# Design review: a minibinder for a carboxymuconolactone decarboxylase family protein

The target is a carboxymuconolactone decarboxylase family protein from Maricaulales.

Target sequence: MTQFTIFDETSAPADSKPILRSVKARLGFIPNIMGELAASPSALDAYATLSAVFGRSGLTQIERNVVLLTTDFENNCGYCMAADSTIALNTGLDREIVVAIREGRVIQSDARLEALHQFTRAMVRERGLVERHDIDAFLRAGFTKANVLDVVTGVTLKTMSNYTNHIAETELDDSFAPMAWSKPLLQHAD

Starting binder: MKYYDFFFFYRDKDGTYSDAKLRVRVPDPDDRERVKEAIVEKLAERGINVGEEDIVFVMRSKQ

Here is the predicted structure of the unmutated complex.
């Protein structure tokens, strides 16, 4: 199987080096996914740009965390779930809510966040082909039509890393290891 | 020496991880061993007694 190189700021293609230096300065290390994306400077730039743009969306930081974690759950990405759980804790998402999403459970403590959780889940599961009632429920919970598109933006961003990590079988960074994750198995009753 | 904020995990006596964010004063925020020493000292001031081996350093942030 093809192995994807994890580049750093000295070994990467020239156009990727400034982006990796910026990431390292901000985080103190280069997450393995960013080092892999560096093989394609355009892919790395797209991912970094979309991350910044989503970070300025009309959703709050808490809400953005819910979108990303939900996407990671539905796309079954262990790497992204570990990384995004770590970031969510650092950026103020309640640990019990992080755990609920990781286990596929309802967010009991916050009906607005649960509406976002369910809408994001539907968006990912149906590949954007959500029902009219899903949109109506989301809006009724107090979100806007602009927020519908913010969810699309976040799902797009995270799907890029989810797919990359699946293809590359990205090794989990030591920094994210405490939040290592495997999707809970669901057994259908026949 | 300057103050830097760090987000990290530490392993409790029962083996579970807790997360924390602390501001510590260090000469070089990239010297992970010295940063871990400062974190351990700060946690001890708060009644949390762990070793450097129990710290999983994650990231720093500027305030």
């Amino acid at each position: 199987m093809t192995q994807f190189t994890i580049f750093d700021e000295t070994s990467a293609p020239a156009d990727s080096k400034p982006i990796l230096r910026s990431v390292k300065a901000r985080l103190g290390f280069i997450p393995n996914i960013m080092g892999e994306l560096a093989a394609s400077p355009s892919a790395l730039d797209a991912y970094a740009t979309l991350s910044a743009v989503f970070g300025r969306s009309g959703l709050t930081q808490i809400e953005r965390n819910v979108v990303l974690l939900t996407t990671d759950f539905e796309n079954n990405c262990g790497y992204c779930m570990a990384a995004d759980s770590t970031i969510a804790l650092n950026t103020g998402l309640d640990r019990e809510i992080v755990v609920a999403i990781r286990e596929g459970r309802v967010i009991q403590s916050d009906a607005r966040l649960e509406a976002l959780h369910q809408f994001t889940r539907a968006m990912v599961r149906e590949r954007g082909l959500v029902e009219r009632h899903d949109i109506d429920a989301f809006l009724r919970a107090g979100f806007t039509k602009a927020n519908v598109l913010d969810v699309v933006t976040g799902v797009t961003l995270k799907t890029m890393s989810n797919y990359t990590n699946h293809i590359a079988e990205t090794e989990l960074d030591d920094s994210f290891a405490p939040m290592a994750w495997s999707k809970p198995l669901l057994q259908h009753a026949d | 020496m300057k103050y830097y904020d760090f987000f990290f995990f530490y392993r409790d006596k029962d083996g579970t991880y807790s997360d924390a964010k602390l501001r510590v004063r260090v000469p070089d925020p990239d010297d992970r061993e010295r940063v871990k020493e400062a974190i351990v000292e700060k946690l001890a001031e708060r009644g949390i007694n762990v070793g450097e081996e129990d710290i999983v350093f994650v990231m720093r942030s500027k305030q």

All structures and outcomes below are model predictions, and none has been tested by experiment.

## 1. F7Y, F9V, K21N and V56M

The starting binder is the first template. Its F7 rests against target L89 and N90, F9 against target T86, P178 and M179, and V56 against target S175 and P178, while K21 grazes target N90.

Introduced into the binder, these mutations give a predicted affinity that is severely compromised. The mutant has no reliable modelled placement, and the template stays. Shrinking F9 may remove useful packing, but the mutations cannot be judged separately.

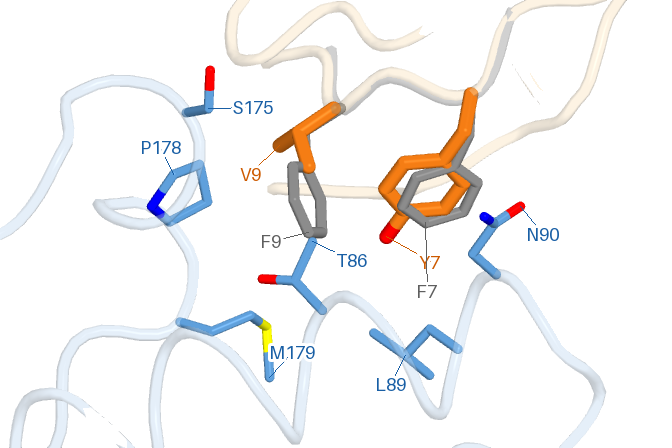
F9V and F7Y overlaid on the template's pose near target T86, L89, N90, P178 and M179, with old side chains gray, new ones orange and target residues blue. Dashes in these pictures mark polar contacts in a single prediction; the text counts only contacts that most of the models share.

## 2. F7W

Binder F7, on strand 1, lies against L89 and N90 in a target helix.

For binding to the target, F7W is predicted to be strongly unfavorable. No dependable pose emerges, and F7 is retained. Tryptophan is still aromatic, so its larger ring system may simply fit poorly here.

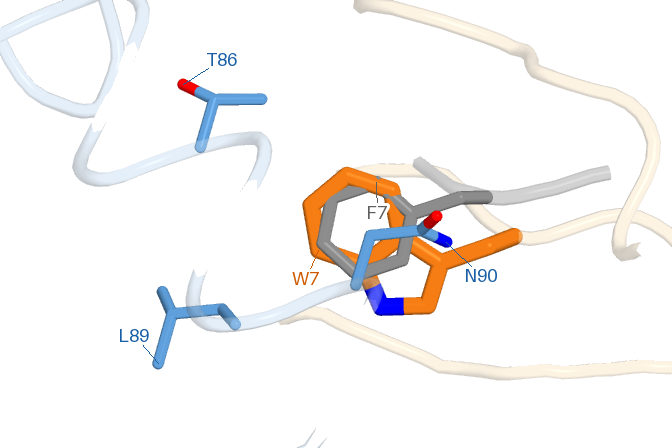
F7W beside target T86, L89 and N90.

## 3. R32H and M59R

Binder R32, on helix 1, skims target G28, and M59, on strand 3, leans on target L27.

The predicted grip of this mutant on the target loosens. Its contacts are uncertain, and neither mutation is kept. A charged arginine may be a poor partner for leucine, although R32H could also contribute.

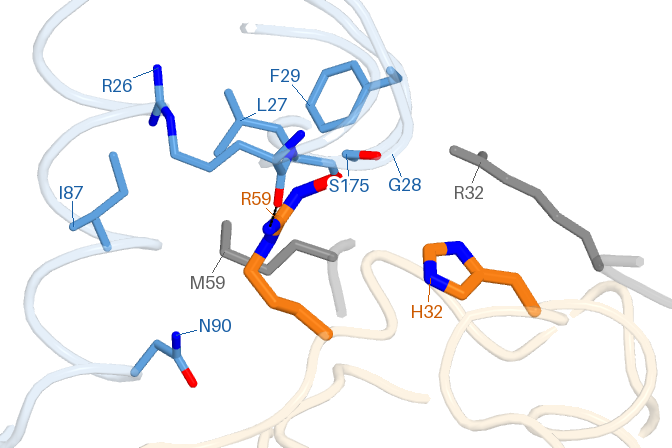
M59R and R32H with target R26, L27, G28 and F29.

## 4. Y17D and F57H

Binder Y17, on strand 2, sits against target P178, while F57, on strand 3, has only marginal contact with target S175.

Together, Y17D and F57H give a computed affinity that is greatly reduced. The mutant cannot be placed with confidence and is dropped. Aromatic rings pair well with proline, so trading tyrosine for a short, charged aspartate is a plausible cause, though not an isolated one.

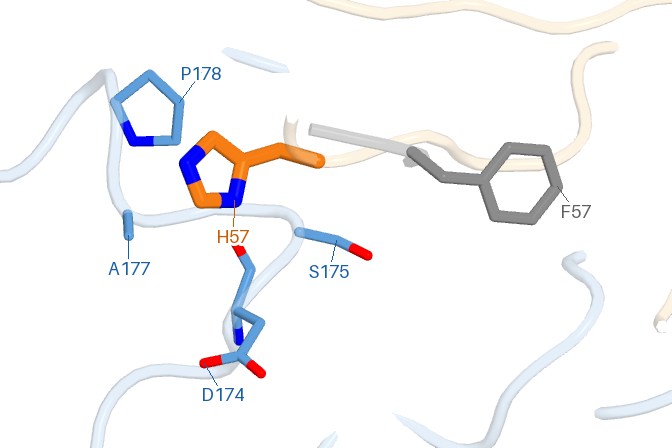
F57H near target D174, S175, A177 and P178.

## 5. F7L, F9W, Y17M and F57L

In the template, F7 meets target L89 and N90, and F9 meets target T86, P178 and M179. Binder Y17 shares target P178, and F57 brushes target S175.

Against this target, the combination is modelled as highly unfavorable. No clear binding mode remains, and the template is unchanged. Reshaping so much of the aromatic surface at once probably spoils its fit.

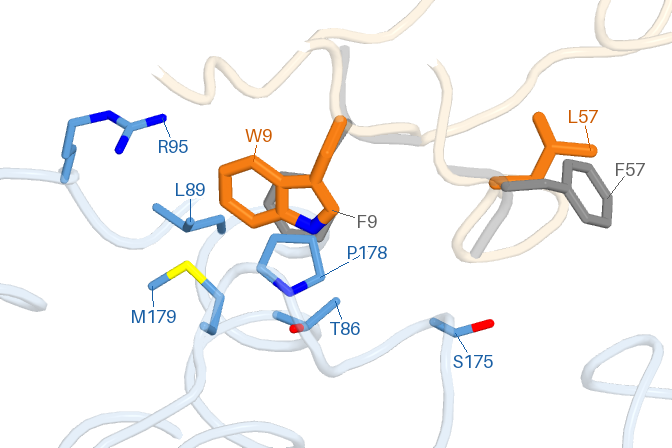
F9W and F57L with target T86, L89, S175, P178 and M179.

## 6. F9L, Y17F, R32A and F57M

Binder F9 and Y17 both contact target P178, with F9 also reaching target T86 and M179. Binder R32 and F57 only graze target G28 and S175, respectively.

The mutant's hold on the target is predicted to loosen sharply. Its pose is unresolved, and it is set aside. Losing the F9 ring or the Y17 hydroxyl might matter, but no single mutation can be blamed.

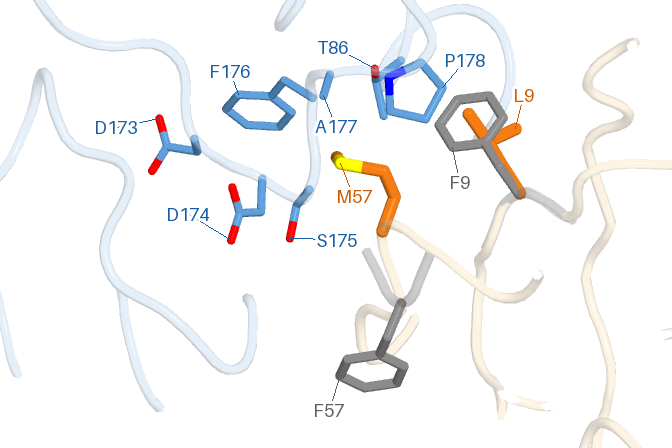
F57M and F9L overlaid on the template's pose near target T86, D174, S175 and P178.

## 7. F9W

Binder F9, on strand 1, spans T86 in a target helix and P178 and M179 in a target loop.

Introduced alone, F9W gives a predicted affinity that is compromised. No trustworthy contacts can be assigned, and F9 stays. The space between helix and loop may not accommodate the wider indole ring.

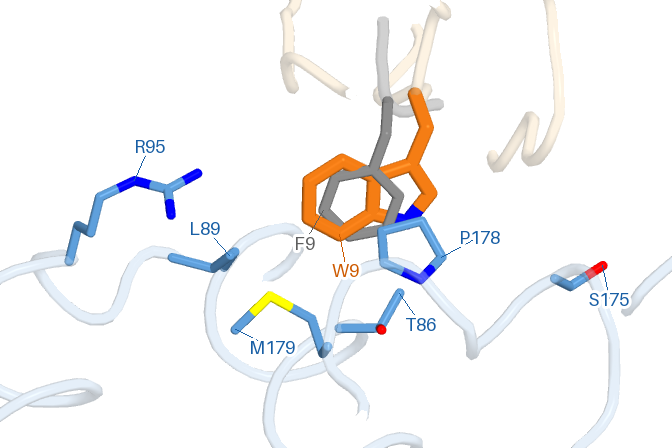
F9W among target T86, L89, P178 and M179.

## 8. F9Y

This mutation adds a hydroxyl to binder F9, whose ring lies against target T86, P178 and M179.

On binding to the target, F9Y has essentially no predicted effect. Y9 keeps that packing and forms a hydrogen bond to target T86, while binder M59 gains contact with target N90. The new bond may only repay the cost of taking the hydroxyl out of water. The template keeps F9.

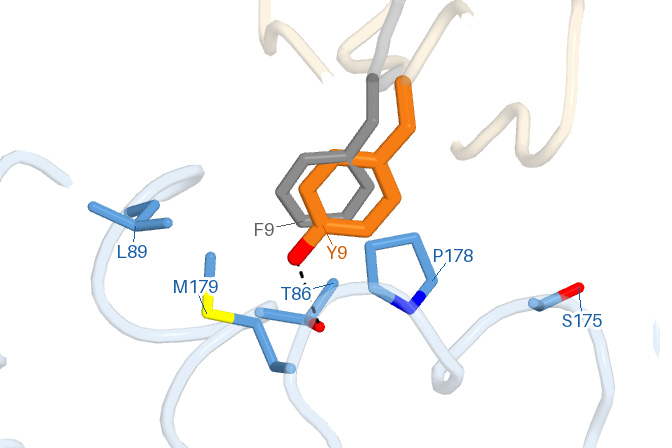
F9Y beside target T86, P178 and M179.

## 9. R60W

Binder R60, on strand 3, makes no persistent contact with the target.

The modelled grip of the R60W mutant tightens, and it becomes the template. W60 has no lasting target contact either. Elsewhere, binder K21 now packs against target N90 and hydrogen-bonds to its side chain and backbone, while binder M59 loses its packing against target L27. The benefit seems indirect, perhaps arising from a small shift in how the binder sits.

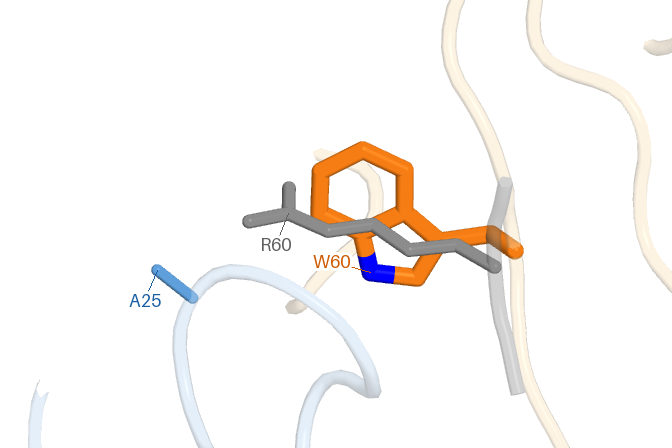
R60W with target A25.

## 10. Y17H, K21R, V56T and F57A

In the new template, Y17 contacts target P178, K21 hydrogen-bonds to target N90, and V56 rests on target S175 and P178. The backbone of binder F57 hydrogen-bonds to target S175.

These mutations give an expected affinity that is much weaker. The mutant finds no convincing pose and is discarded. Arginine may not reproduce the lysine's bonding geometry, and threonine adds polarity beside a proline, but their separate effects are unknown.

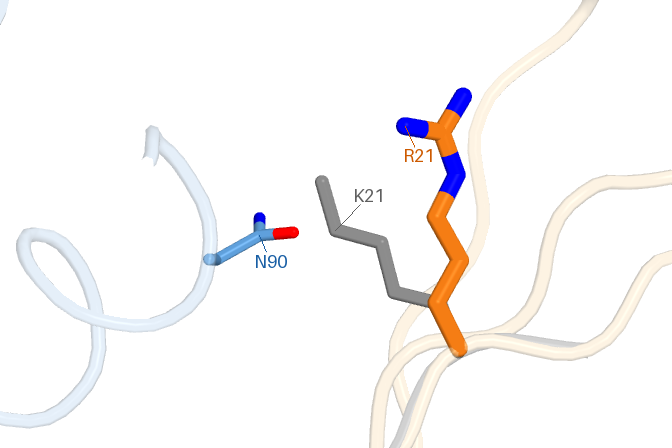
K21R overlaid on the template's pose beside target N90.

## 11. F7M, Y17Q, V56I and M59F

Binder F7 lies against target L89 and N90, Y17 against target P178, and V56 against target S175 and P178. Binder M59 now only skims target L27 and N90.

For target binding, this set is computed to be very unfavorable. The placement is uncertain, and the template stands. Flexible side chains at positions 7 and 17 may be poor substitutes for flat rings, and the added bulk at 56 and 59 could also interfere.

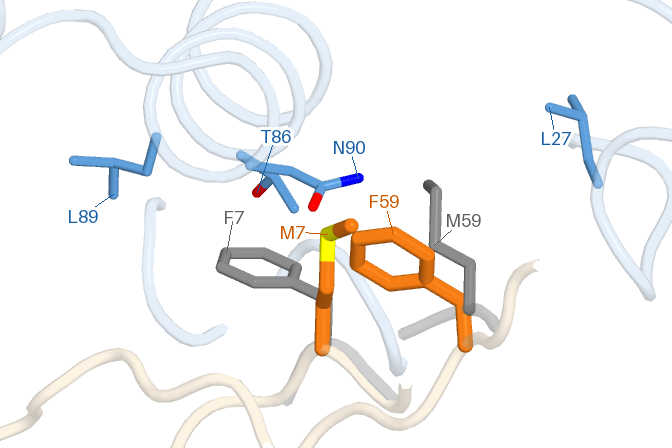
M59F and F7M overlaid on the template's pose near target L27, T86, L89 and N90.

## 12. R32F and V56L

Binder R32 has no stable target contact in this template, while V56, on strand 3, nestles against target S175 and P178.

The predicted grip of this mutant loosens greatly. It lacks a reliable pose and is not kept. Leucine is longer than valine and lacks the beta-branching that suits a strand, which may explain the loss, although R32F cannot be excluded.

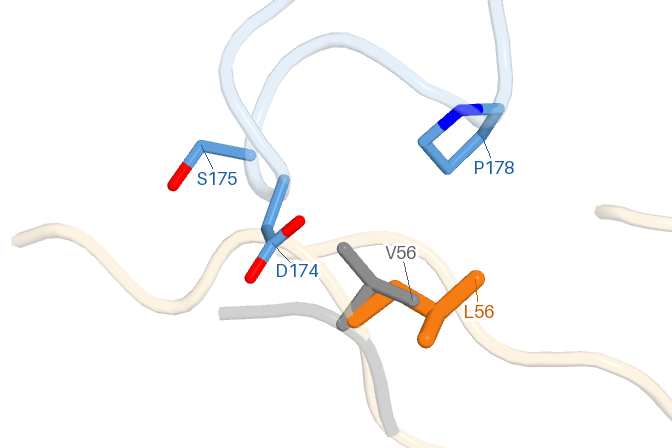
V56L overlaid on the template's pose near target D174, S175 and P178.

## 13. F6W, S18Q, L22A and W60Y

Binder F6 on strand 1, L22 on strand 2 and W60 on strand 3 have no sustained target contact. Binder S18, on strand 2, brushes target R95.

Introduced together, the mutations give a predicted affinity that is improved, and all four enter the template. Q18 still only brushes target R95, Y60 grazes target R26, and W6 and A22 make no regular contact. These contacts do not explain the gain, which belongs to the set as a whole.

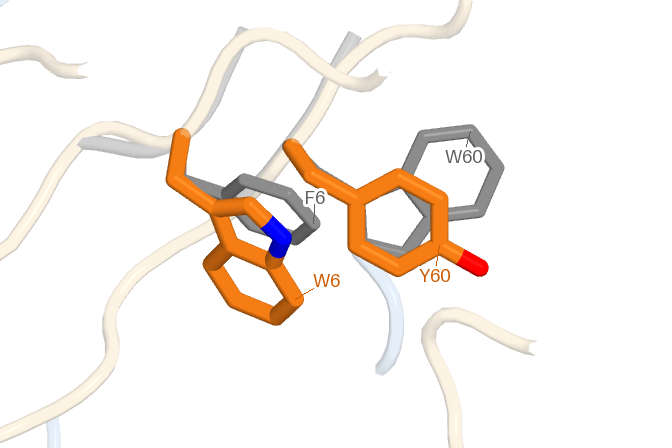
W60Y and F6W, with no target residue near enough to be drawn.

## 14. V56S

Binder V56 presents a compact, nonpolar side chain to target S175 and P178.

At this interface, V56S is predicted to be strongly unfavorable, so V56 remains. S56 makes only glancing contact with target D174 and P178. Because this mutation stands alone, it is the clearest evidence that the valine matters, probably by covering the proline in a way that a small, polar serine cannot.

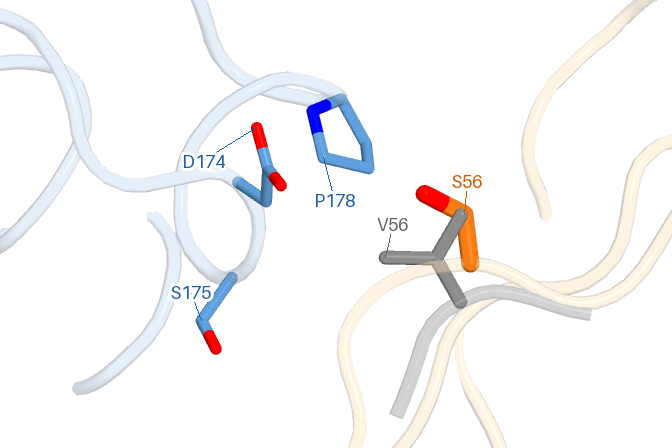
V56S beside target D174, S175 and P178.

## 15. V58L and M59Q

On strand 3 of the current template, V58 presses against target T86, and M59 again rests on target L27.

This mutant's hold on the target is expected to loosen drastically. No credible pose is found, and both mutations are dropped. Leucine may crowd target T86, or the polar glutamine may suit target L27 poorly.

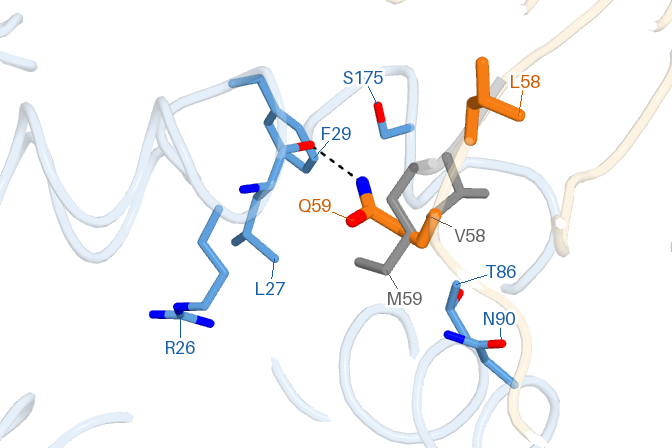
M59Q and V58L with target L27, F29, T86 and N90.

## 16. V40A and F57L

Binder V40, on helix 1, has no consistent target contact, and F57 hydrogen-bonds through its backbone to target S175.

Introduced into the binder, V40A and F57L give a computed affinity that is improved, and both are carried forward. L57 keeps the backbone bond, which needs no aromatic ring, and A40 gains no steady contact, leaving the improvement unexplained. F57L also appears in mutant 5, suggesting that the loss there comes from the accompanying mutations, though the templates differ.

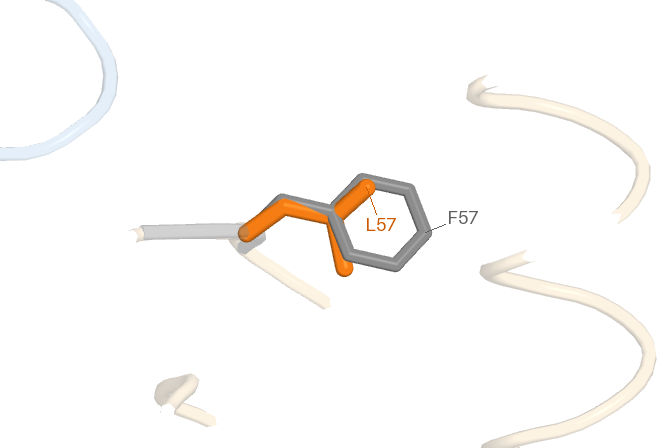
F57L, with no target residue close enough to be shown.

## The final design

Mutant 16 is the best design overall and is predicted to bind far better than the starting binder. It differs from the start by F6W, S18Q, L22A, V40A, F57L and R60Y, and its interface is modelled with confidence.

Final sequence: MKYYDWFFFYRDKDGTYQDAKARVRVPDPDDRERVKEAIAEKLAERGINVGEEDIVLVMYSKQ

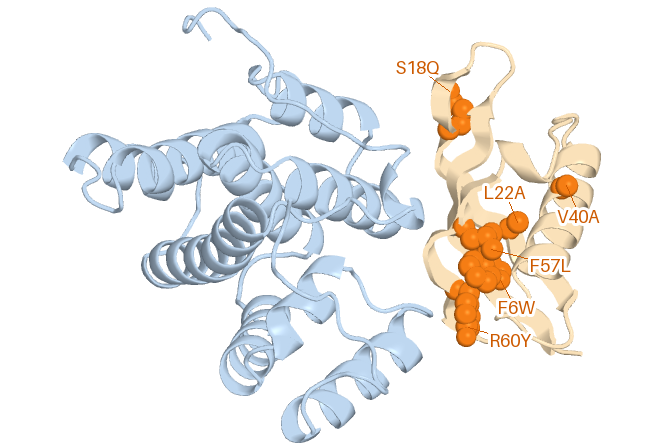
The whole final complex, with the target pale blue, the binder pale orange and side chains that differ from the start as orange spheres.

## What this target wants from a binder

The predictions favor a sheet that presents aromatic rings of moderate size. Binder F7 packs against target T86, L89 and N90, and F9 against target T86, L89, P178 and M179. Tyrosine is tolerated at position 9 without evident benefit. Binder Y17 covers target P178 and makes a backbone hydrogen bond to target R95. Every mutant replacing it fares much worse, although each also carries other mutations.

Strand 3 appears to need compact, nonpolar side chains, with binder V56 against target S175 and P178 and binder V58 against target T86. The evidence is firmer for V56, since V58 is never changed alone. Binder position 57 bonds to target S175 through its backbone and accepts leucine.

Polar contacts complete the interface. Binder D19 forms a salt bridge with target R95 and lies against target L89, while binder K21 packs against target N90 and hydrogen-bonds to its backbone. The modelled contacts support keeping an acid and a lysine here, though neither is tested in isolation.

The predictions argue against tryptophan at binder position 7 or 9 and serine at 56 and, less directly, against larger side chains at 56 and 58 or polar ones at 59. They favor preserving the central packing residues and varying their surroundings, since every predicted gain comes from changing side chains that have little or no direct contact with the target.